The target is the damage-inducible protein DinB from Bacteroidota, or possibly one domain of it.

Target sequence: MNLKTLIIHTVQYNHWVINKYIDWLSTKSDEQLNQEVISSFPTILKTLHHIWQTQEYWWSYISENNDFDFAATSAITDKEEIFNAIRNNSQKLMNYVESLSEEGLTKNVKIESQWFQCDFSKYEYIQHIVLHGTYHRGQIVTMGRNIGITDAPMTDYNFWNIYKDAEVANTN

Starting minibinder: GRYLLSQEEMVELAREMLEAMKEEAEESGSSSDISSWLSYFTEDNLPDMAPDIIFMYAMNNSNR

A model of the two together, with the target as the first chain:
Amino acid sequence: MNLKTLIIHTVQYNHWVINKYIDWLSTKSDEQLNQEVISSFPTILKTLHHIWQTQEYWWSYISENNDFDFAATSAITDKEEIFNAIRNNSQKLMNYVESLSEEGLTKNVKIESQWFQCDFSKYEYIQHIVLHGTYHRGQIVTMGRNIGITDAPMTDYNFWNIYKDAEVANTN
Amino acid sequence: GRYLLSQEEMVELAREMLEAMKEEAEESGSSSDISSWLSYFTEDNLPDMAPDIIFMYAMNNSNR
Repeated sequence: MNLKTLIIHTVQYNHWVINKYIDWLSTKSDEQLNQEVISSFPTILKTLHHIWQTQEYWWSYISENNDFDFAATSAITDKEEIFNAIRNNSQKLMNYVESLSEEGLTKNVKIESQWFQCDFSKYEYIQHIVLHGTYHRGQIVTMGRNIGITDAPMTDYNFWNIYKDAEVANTN
Repeated sequence: GRYLLSQEEMVELAREMLEAMKEEAEESGSSSDISSWLSYFTEDNLPDMAPDIIFMYAMNNSNR
């Protein structure tokens, strides 16, 4: 196994889990998605919005497009727009990673500011996106339980790994 | 870089950055977009959110 295979699996899982969450959350009422619960963000929808906005932020560095727009992304509040946006971003990330060589994944991306300097391989920023999203998705499950939502999807990474292999076997 | 900040120092830096963004939004008169994002951040969630705030602030200010 090599670095590219590991990162491909990571972004494939990220896209899959995001779709599972969107499918699940699309079954909930607007009242439920906007109900205030004590957490890092006050509602499930705002938590999902934060996951997406953060993915766009780091995507701008990973893609080297430098196109992140804080005001424009902050202005998006409609749930269907948020659902589509995070699904599209995770798809872009997955497609991009699949197109990169192992050398491309190890290329450093330097971020300089008055406050700090980051100079990491591209795959480190990709891993951050997935780990950060996982952290906040855990919060969404807990927020849901606090307001009576108990049907969160099964999103364990190893179950994804098993399902991925089972799906391939079934198509043979 | 300054990756040796304590958690409390990172929270204080994030708070300072939020205050700077609030002042900029008030001065520019561009309140709707910025006010929506700034409303996500309270004293209760600053410890969890400080790294996110710091990186996003730096990104927004590096691209000006």

All structures and outcomes described here were computed, and none was measured in an assay.

The first design applied R2V+M49L+F55R to a loop position and two positions in the binder's third helix. The starting binder had no reliable placement on the target, so the old residues had no assignable partners. The calculation disfavored the swaps. The variant could not be placed reliably either, leaving no contacts to explain the result.

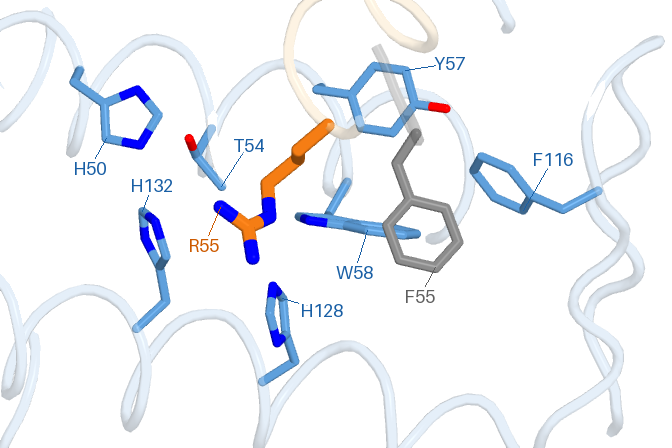
F55R near target Tyr57, Trp58 and His132, with the old side chain in gray, the new one in orange and target residues in blue. Dashes in these pictures mark polar contacts in a single prediction; a bond that most other predictions lack is treated as absent in the text.

Again from the starting sequence, W37Q+F55T+S62K changed the second helix, the third helix and the tail, all still without known partners. This design came out ahead in the prediction and became the running best. Thr55 rested against target Tyr57 and Trp58. Lys62 lay along target Tyr57, Tyr61 and Phe68 and hydrogen-bonded to Asn66, while Gln37 found no lasting partner. Lysine plausibly suited this site because its hydrocarbon stem can cover aromatic rings while its tip stays polar, though the three swaps shared the credit.

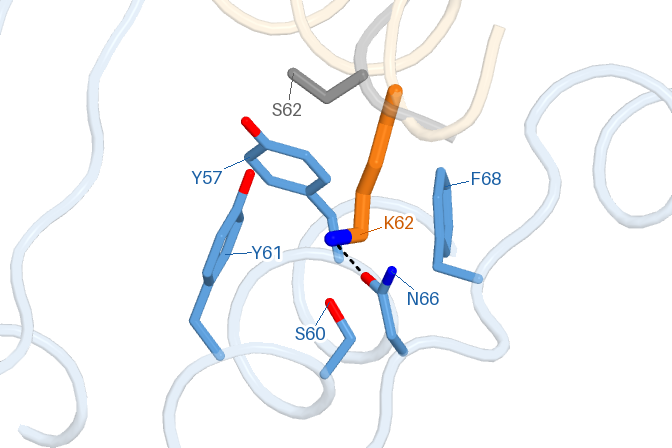
S62K beside target Tyr57, Tyr61, Asn66 and Phe68, with the old binder superimposed on the new pose.

D33A+Y40D altered the second helix. Binder Asp33 had grazed target Ser74, Ala75 and Thr77, while Tyr40 had lain along the target loop from Ser39 to Pro42 and hydrogen-bonded to the Ser39 backbone. The modelled interface improved, and both swaps were kept. Ala33 settled against target Ala75, and Asp40 met Pro42 and formed a salt bridge with Lys46. Hydrogen bonds also appeared from binder Gln37 to target Gln53, and from binder Asn45 and Asp48 to target Ser40. Charge pairing and a closer fit may both have helped.

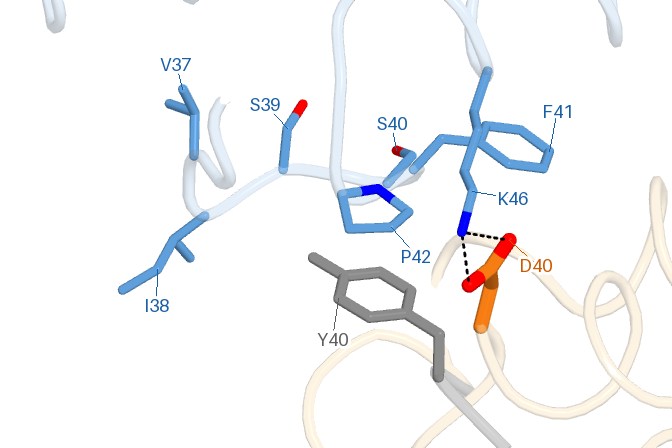
Y40D beside target Ser39, Ser40, Phe41, Pro42 and Lys46.

Next came G1S+A58G+N60F. Binder Gly1 had made no lasting contact, while in the third helix Ala58 had touched target Phe116 and Asn60 had touched Phe70. The calculation favored this design, making it the running best. Ser1 stayed free, Gly58 only brushed target Tyr57, and both Phe60 and Gln37 lay against target Phe70. An aromatic partner for that ring was a plausible gain, but N60F was not tested alone.

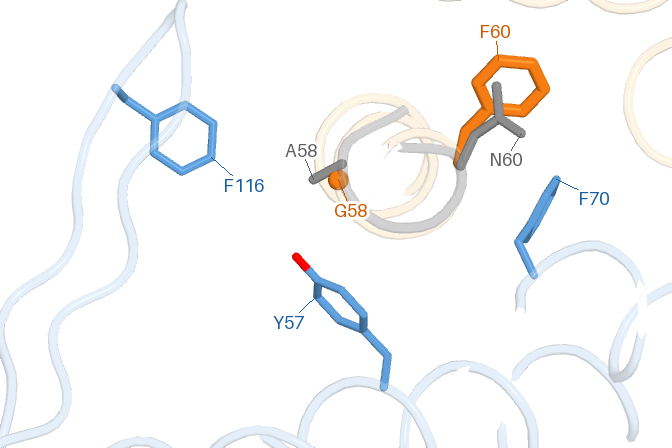
N60F and A58G with target Tyr57, Phe70 and Phe116.

M17Q+N45S+K62P replaced three contacting residues. Met17, in the first helix, had rested on target Trp115, the loop residue Asn45 had bonded to the target Ser40 backbone, and Lys62 had covered the patch around target Tyr61. The design came out far behind in the prediction. Gln17 and Ser45 scarcely reached their partners, and Pro62 held none. Binder Asn63 also lost its hydrogen bonds to the target backbone, and Ile34 left target Phe70. Shorter or more polar side chains probably loosened several sites at once.

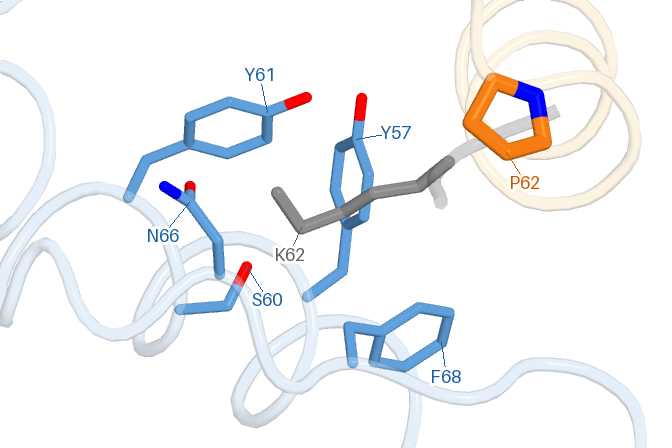
K62P beside target Tyr57, Tyr61, Asn66 and Phe68.

Y57F+N63F removed polar groups from the third helix and tail. Binder Tyr57 had leaned on target Trp115, and Asn63 had hydrogen-bonded to target Asn66 and the Phe68 backbone. The modelled interface deteriorated sharply. Phe57 hardly touched Trp115, Phe63 merely rested on Asn66, and binder Lys62 lost its bond to Asn66. Phenylalanine cannot replace an amide's hydrogen bonds, which may account for part of the loss.

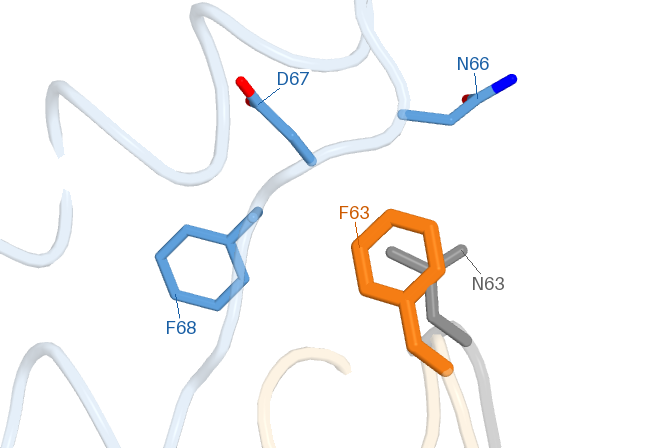
N63F beside target Asn66, Asp67 and Phe68.

M17Y+I54Y+M56W introduced large rings where binder Met17 had met target Trp115 and, in the third helix, Ile54 had met Phe116 and Met56 had met Phe70. The calculation strongly disfavored the combination. Tyr17 and Trp56 kept the old partners, but Tyr54 turned to Trp115. Binder Leu13 lost Trp115, Gln37 moved from target Phe70 to Ser74, and Asp48 lost its bond to Ser40. The added bulk seemed to displace neighboring contacts.

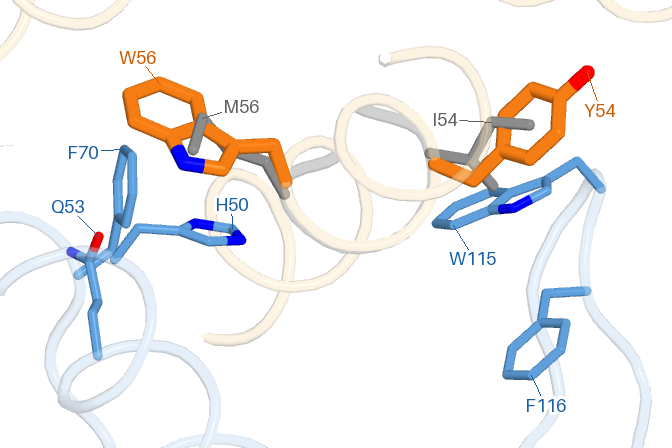
M56W and I54Y with target Phe70, Trp115 and Phe116.

In A33L+F41K+F60Y, the outgoing Ala33 had lightly touched target Ser74 and Ala75, the binder's loop residue Phe41 had packed against the target's own Phe41, and Phe60 had met target Phe70. This design fell far behind in the prediction. It had no dependable pose, so its contacts could not be read. Trading an aromatic pairing for a charged lysine was one possible cause.

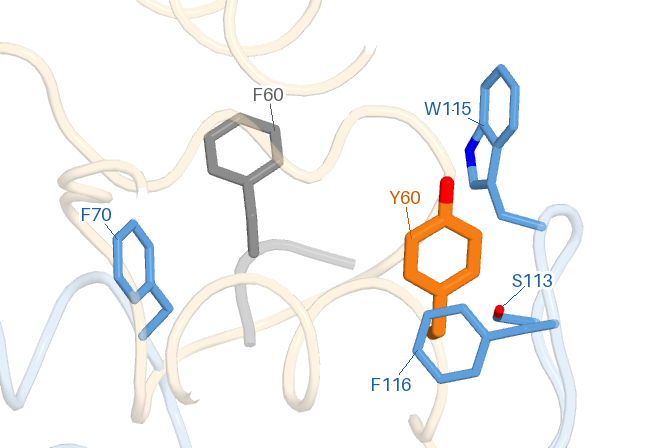
F60Y near target Phe70, Trp115 and Phe116, with the variant superimposed on the earlier design's pose.

M59W+N63H changed the tail's hydrogen-bonding Asn63 together with Met59, which had reached from the third helix to target Gln53, Thr54, Tyr57, Phe68 and Phe70. The modelled interface deteriorated greatly. Trp59 retained only Tyr57 and Phe68, His63 just grazed Phe68, and binder Lys62 came away from its aromatic partners. A rigid indole probably could not follow the surface as methionine had.

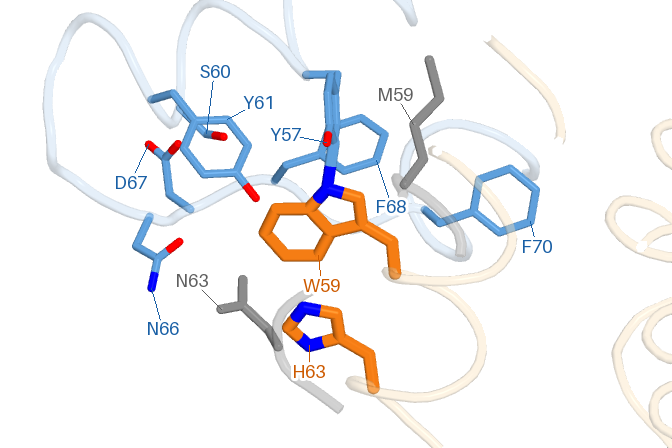
M59W and N63H with target Tyr57, Tyr61, Asn66, Phe68 and Phe70.

The single swap M49Y enlarged a residue early in the third helix, where methionine had touched target Ser40 and Phe41. The calculation disfavored it. Tyr49 kept only Ser40, and binder Asn45 and Asp48 both lost their hydrogen bonds to that serine. The ring may have held this part of the binder away from the target loop.

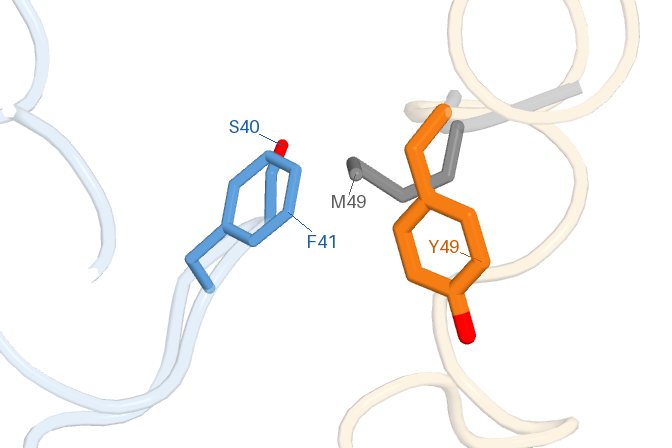
M49Y beside target Ser40 and Phe41.

M49A shortened the same methionine beside target Ser40 and Phe41. It came out ahead in the prediction and became the running best. Ala49 also touched only Ser40, but binder Asn45 gained a bond to the target Ser39 backbone, and Asp48 packed against Ser40, now bonding through its own backbone. Binder Asn63 gave up a bond to the Asn66 backbone. Together with the tyrosine result, this suggested that a small side chain let the target loop approach more closely.

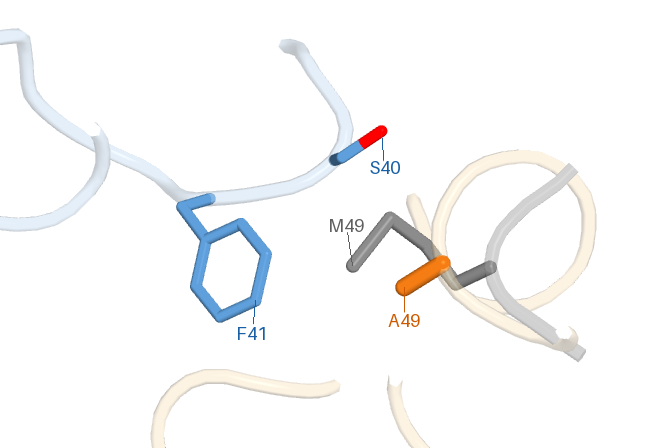
M49A beside target Ser40 and Phe41.

M59L exchanged the binder methionine spanning target Gln53, Thr54, Tyr57, Phe68 and Phe70 for a residue of similar size. The design was heavily disfavored by the calculation. Leu59 kept most of those partners but missed Thr54, and binder Thr55 lost target Tyr57 and Trp58. Like tryptophan, branched leucine apparently lacked the slender, flexible shape needed to seat the helix.

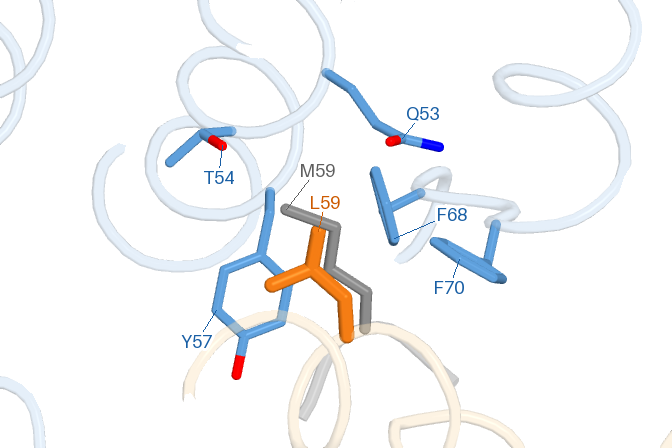
M59L among target Gln53, Thr54, Tyr57, Phe68 and Phe70.

R2V+E24I made two charged binder positions hydrophobic, one near the amino terminus and one in the first helix. Neither had maintained contact with the target. The design came out far behind in the prediction. The new residues made no lasting contact either, so the interface offered no explanation, although an effect on the binder's own fold was possible.

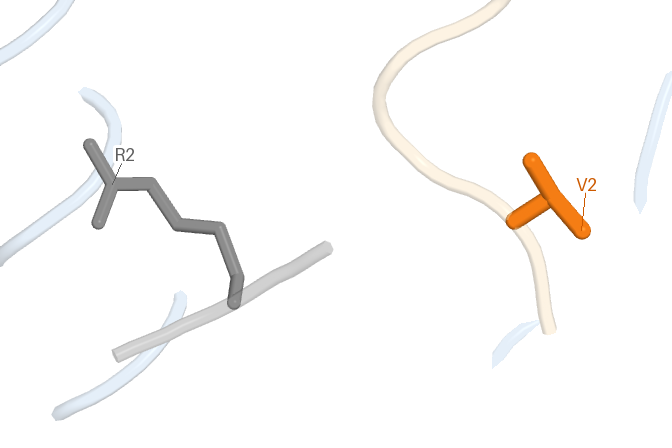
R2V with the old binder superimposed on the new pose and no target residue near enough to draw.

D44T+D48A+A49L reworked the entry to the third helix. Binder Asp44 had skimmed target Ile38, while Asp48 and Ala49 had sat against Ser40, the former with a backbone hydrogen bond. The modelled interface deteriorated severely. Thr44 had no stable partner, Ala48 only brushed target Tyr135, and Leu49 stayed on Ser40. Binder Asn45 lost its bond to Ser40, and Ala33 left target Ser74 and Ala75. Renewed bulk at position 49 and removal of the aspartates could each have contributed.

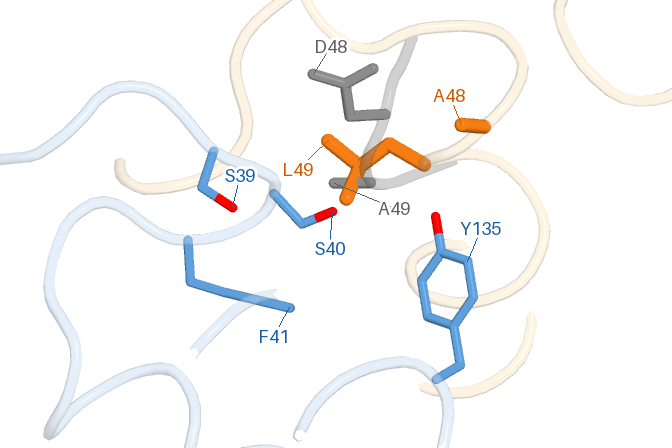
D48A and A49L with target Ser39, Ser40, Phe41 and Tyr135.

E23R+I34V reversed the charge of Glu23, a first-helix residue with no regular target partner, and trimmed Ile34, which had rested on target Phe70 and Ala71 from the second helix. The prediction was essentially unchanged, and the running best was retained. Arg23 remained free, and Val34 kept both contacts, suggesting that either branched side chain could serve there.

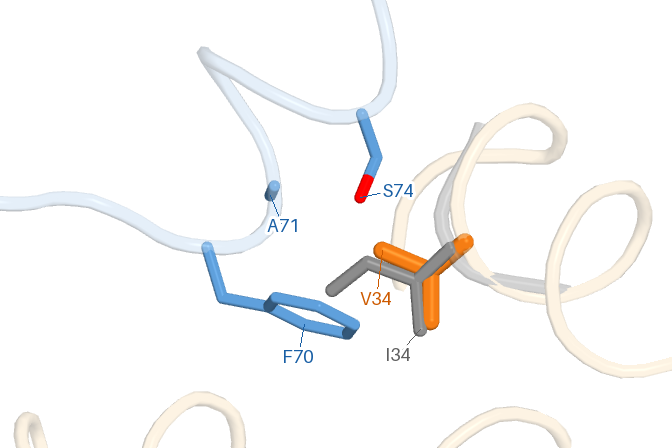
I34V beside target Phe70, Ala71 and Ser74.

F41Y+I54M+T55K changed binder Phe41, which had paired with target Phe41, along with Ile54 on target Phe116 and Thr55 on target Tyr57 and Trp58. The calculation disfavored this design by a wide margin. Tyr41 preserved the pairing, but Met54 lost its hold, and Lys55 made only glancing contacts around target Trp58, His128 and His132. Binder Asn45 also lost its bond to Ser39. Longer side chains seemed to fit poorly where compact, branched ones had sat.

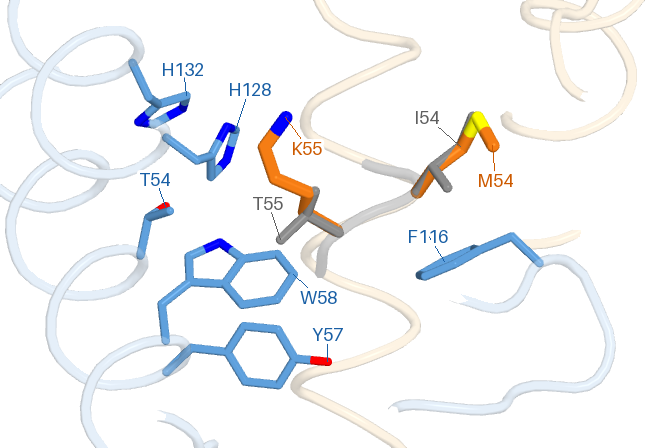
T55K and I54M with target Tyr57, Trp58, Phe116, His128 and His132.

M59L+K62I replaced the binder's broadly contacting Met59 and the Lys62 that had lain across target Tyr57, Tyr61 and Phe68. The design came out far behind in the prediction. Leu59 reached only Tyr57 and Phe68, Ile62 scarcely met Tyr57 and Tyr61, and binder Thr55 lost target Trp58. Since M59L alone had been costly, the effect of K62I remained uncertain, but it offered no rescue.

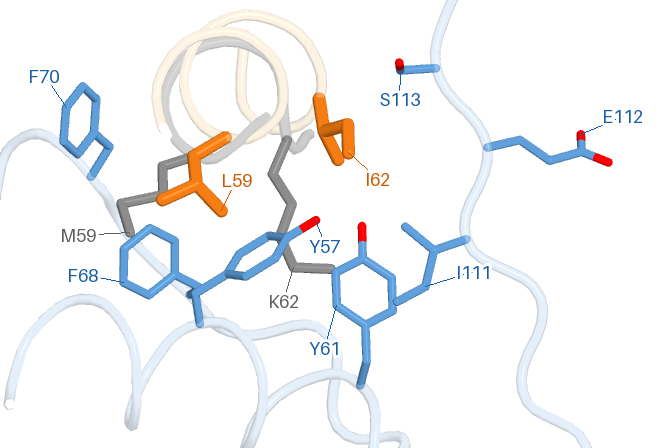
M59L and K62I with target Tyr57, Tyr61, Phe68 and Phe70.

The overall best was the design completed by M49A, carrying G1S+D33A+W37Q+Y40D+M49A+F55T+A58G+N60F+S62K. It came out far ahead of the start in the prediction, with a confidently modelled interface.

Final sequence: SRYLLSQEEMVELAREMLEAMKEEAEESGSSSAISSQLSDFTEDNLPDAAPDIITMYGMFNKNR

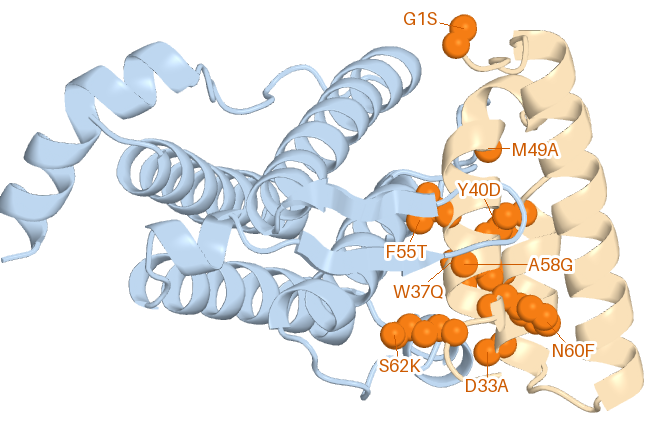
The whole final complex, with the target in pale blue, the binder in pale orange and side chains that differ from the start as orange spheres.

Against this target, the predictions favored closely fitted cover for its aromatic residues. Flexible Met59, compact Thr55 and long Lys62 on the binder covered the region around target Tyr57, Trp58, Tyr61 and Phe68. Hydrophobic Met56, Phe60 and Ile34, for which valine also served, surrounded target Phe70. Binder Leu13 and Met17 met target Trp115, while Met10 and Ile54 met Phe116, and the two chains' Phe41 residues packed together.

The favored design paired that packing with polar contacts. Binder Asp40 formed a salt bridge with target Lys46, Gln37 bonded to Gln53 and Ser74, and Asp52, never varied, bonded to His50, His132 and His136. Binder Asn45 and Asp48 held the loop at target Ser39 and Ser40, with a small alanine beside them at position 49 and another at position 33 against target Ser74 and Ala75.

The clearest things to avoid, each tested alone, were a bulky ring at binder position 49 and leucine at 59. With less certainty, because the swaps came in groups, the predictions also disfavored larger or longer residues at 54 to 56, loss of Lys62 or Asn63, lysine at 41, and hydrophobic replacements for the charged residues at 2 and 24.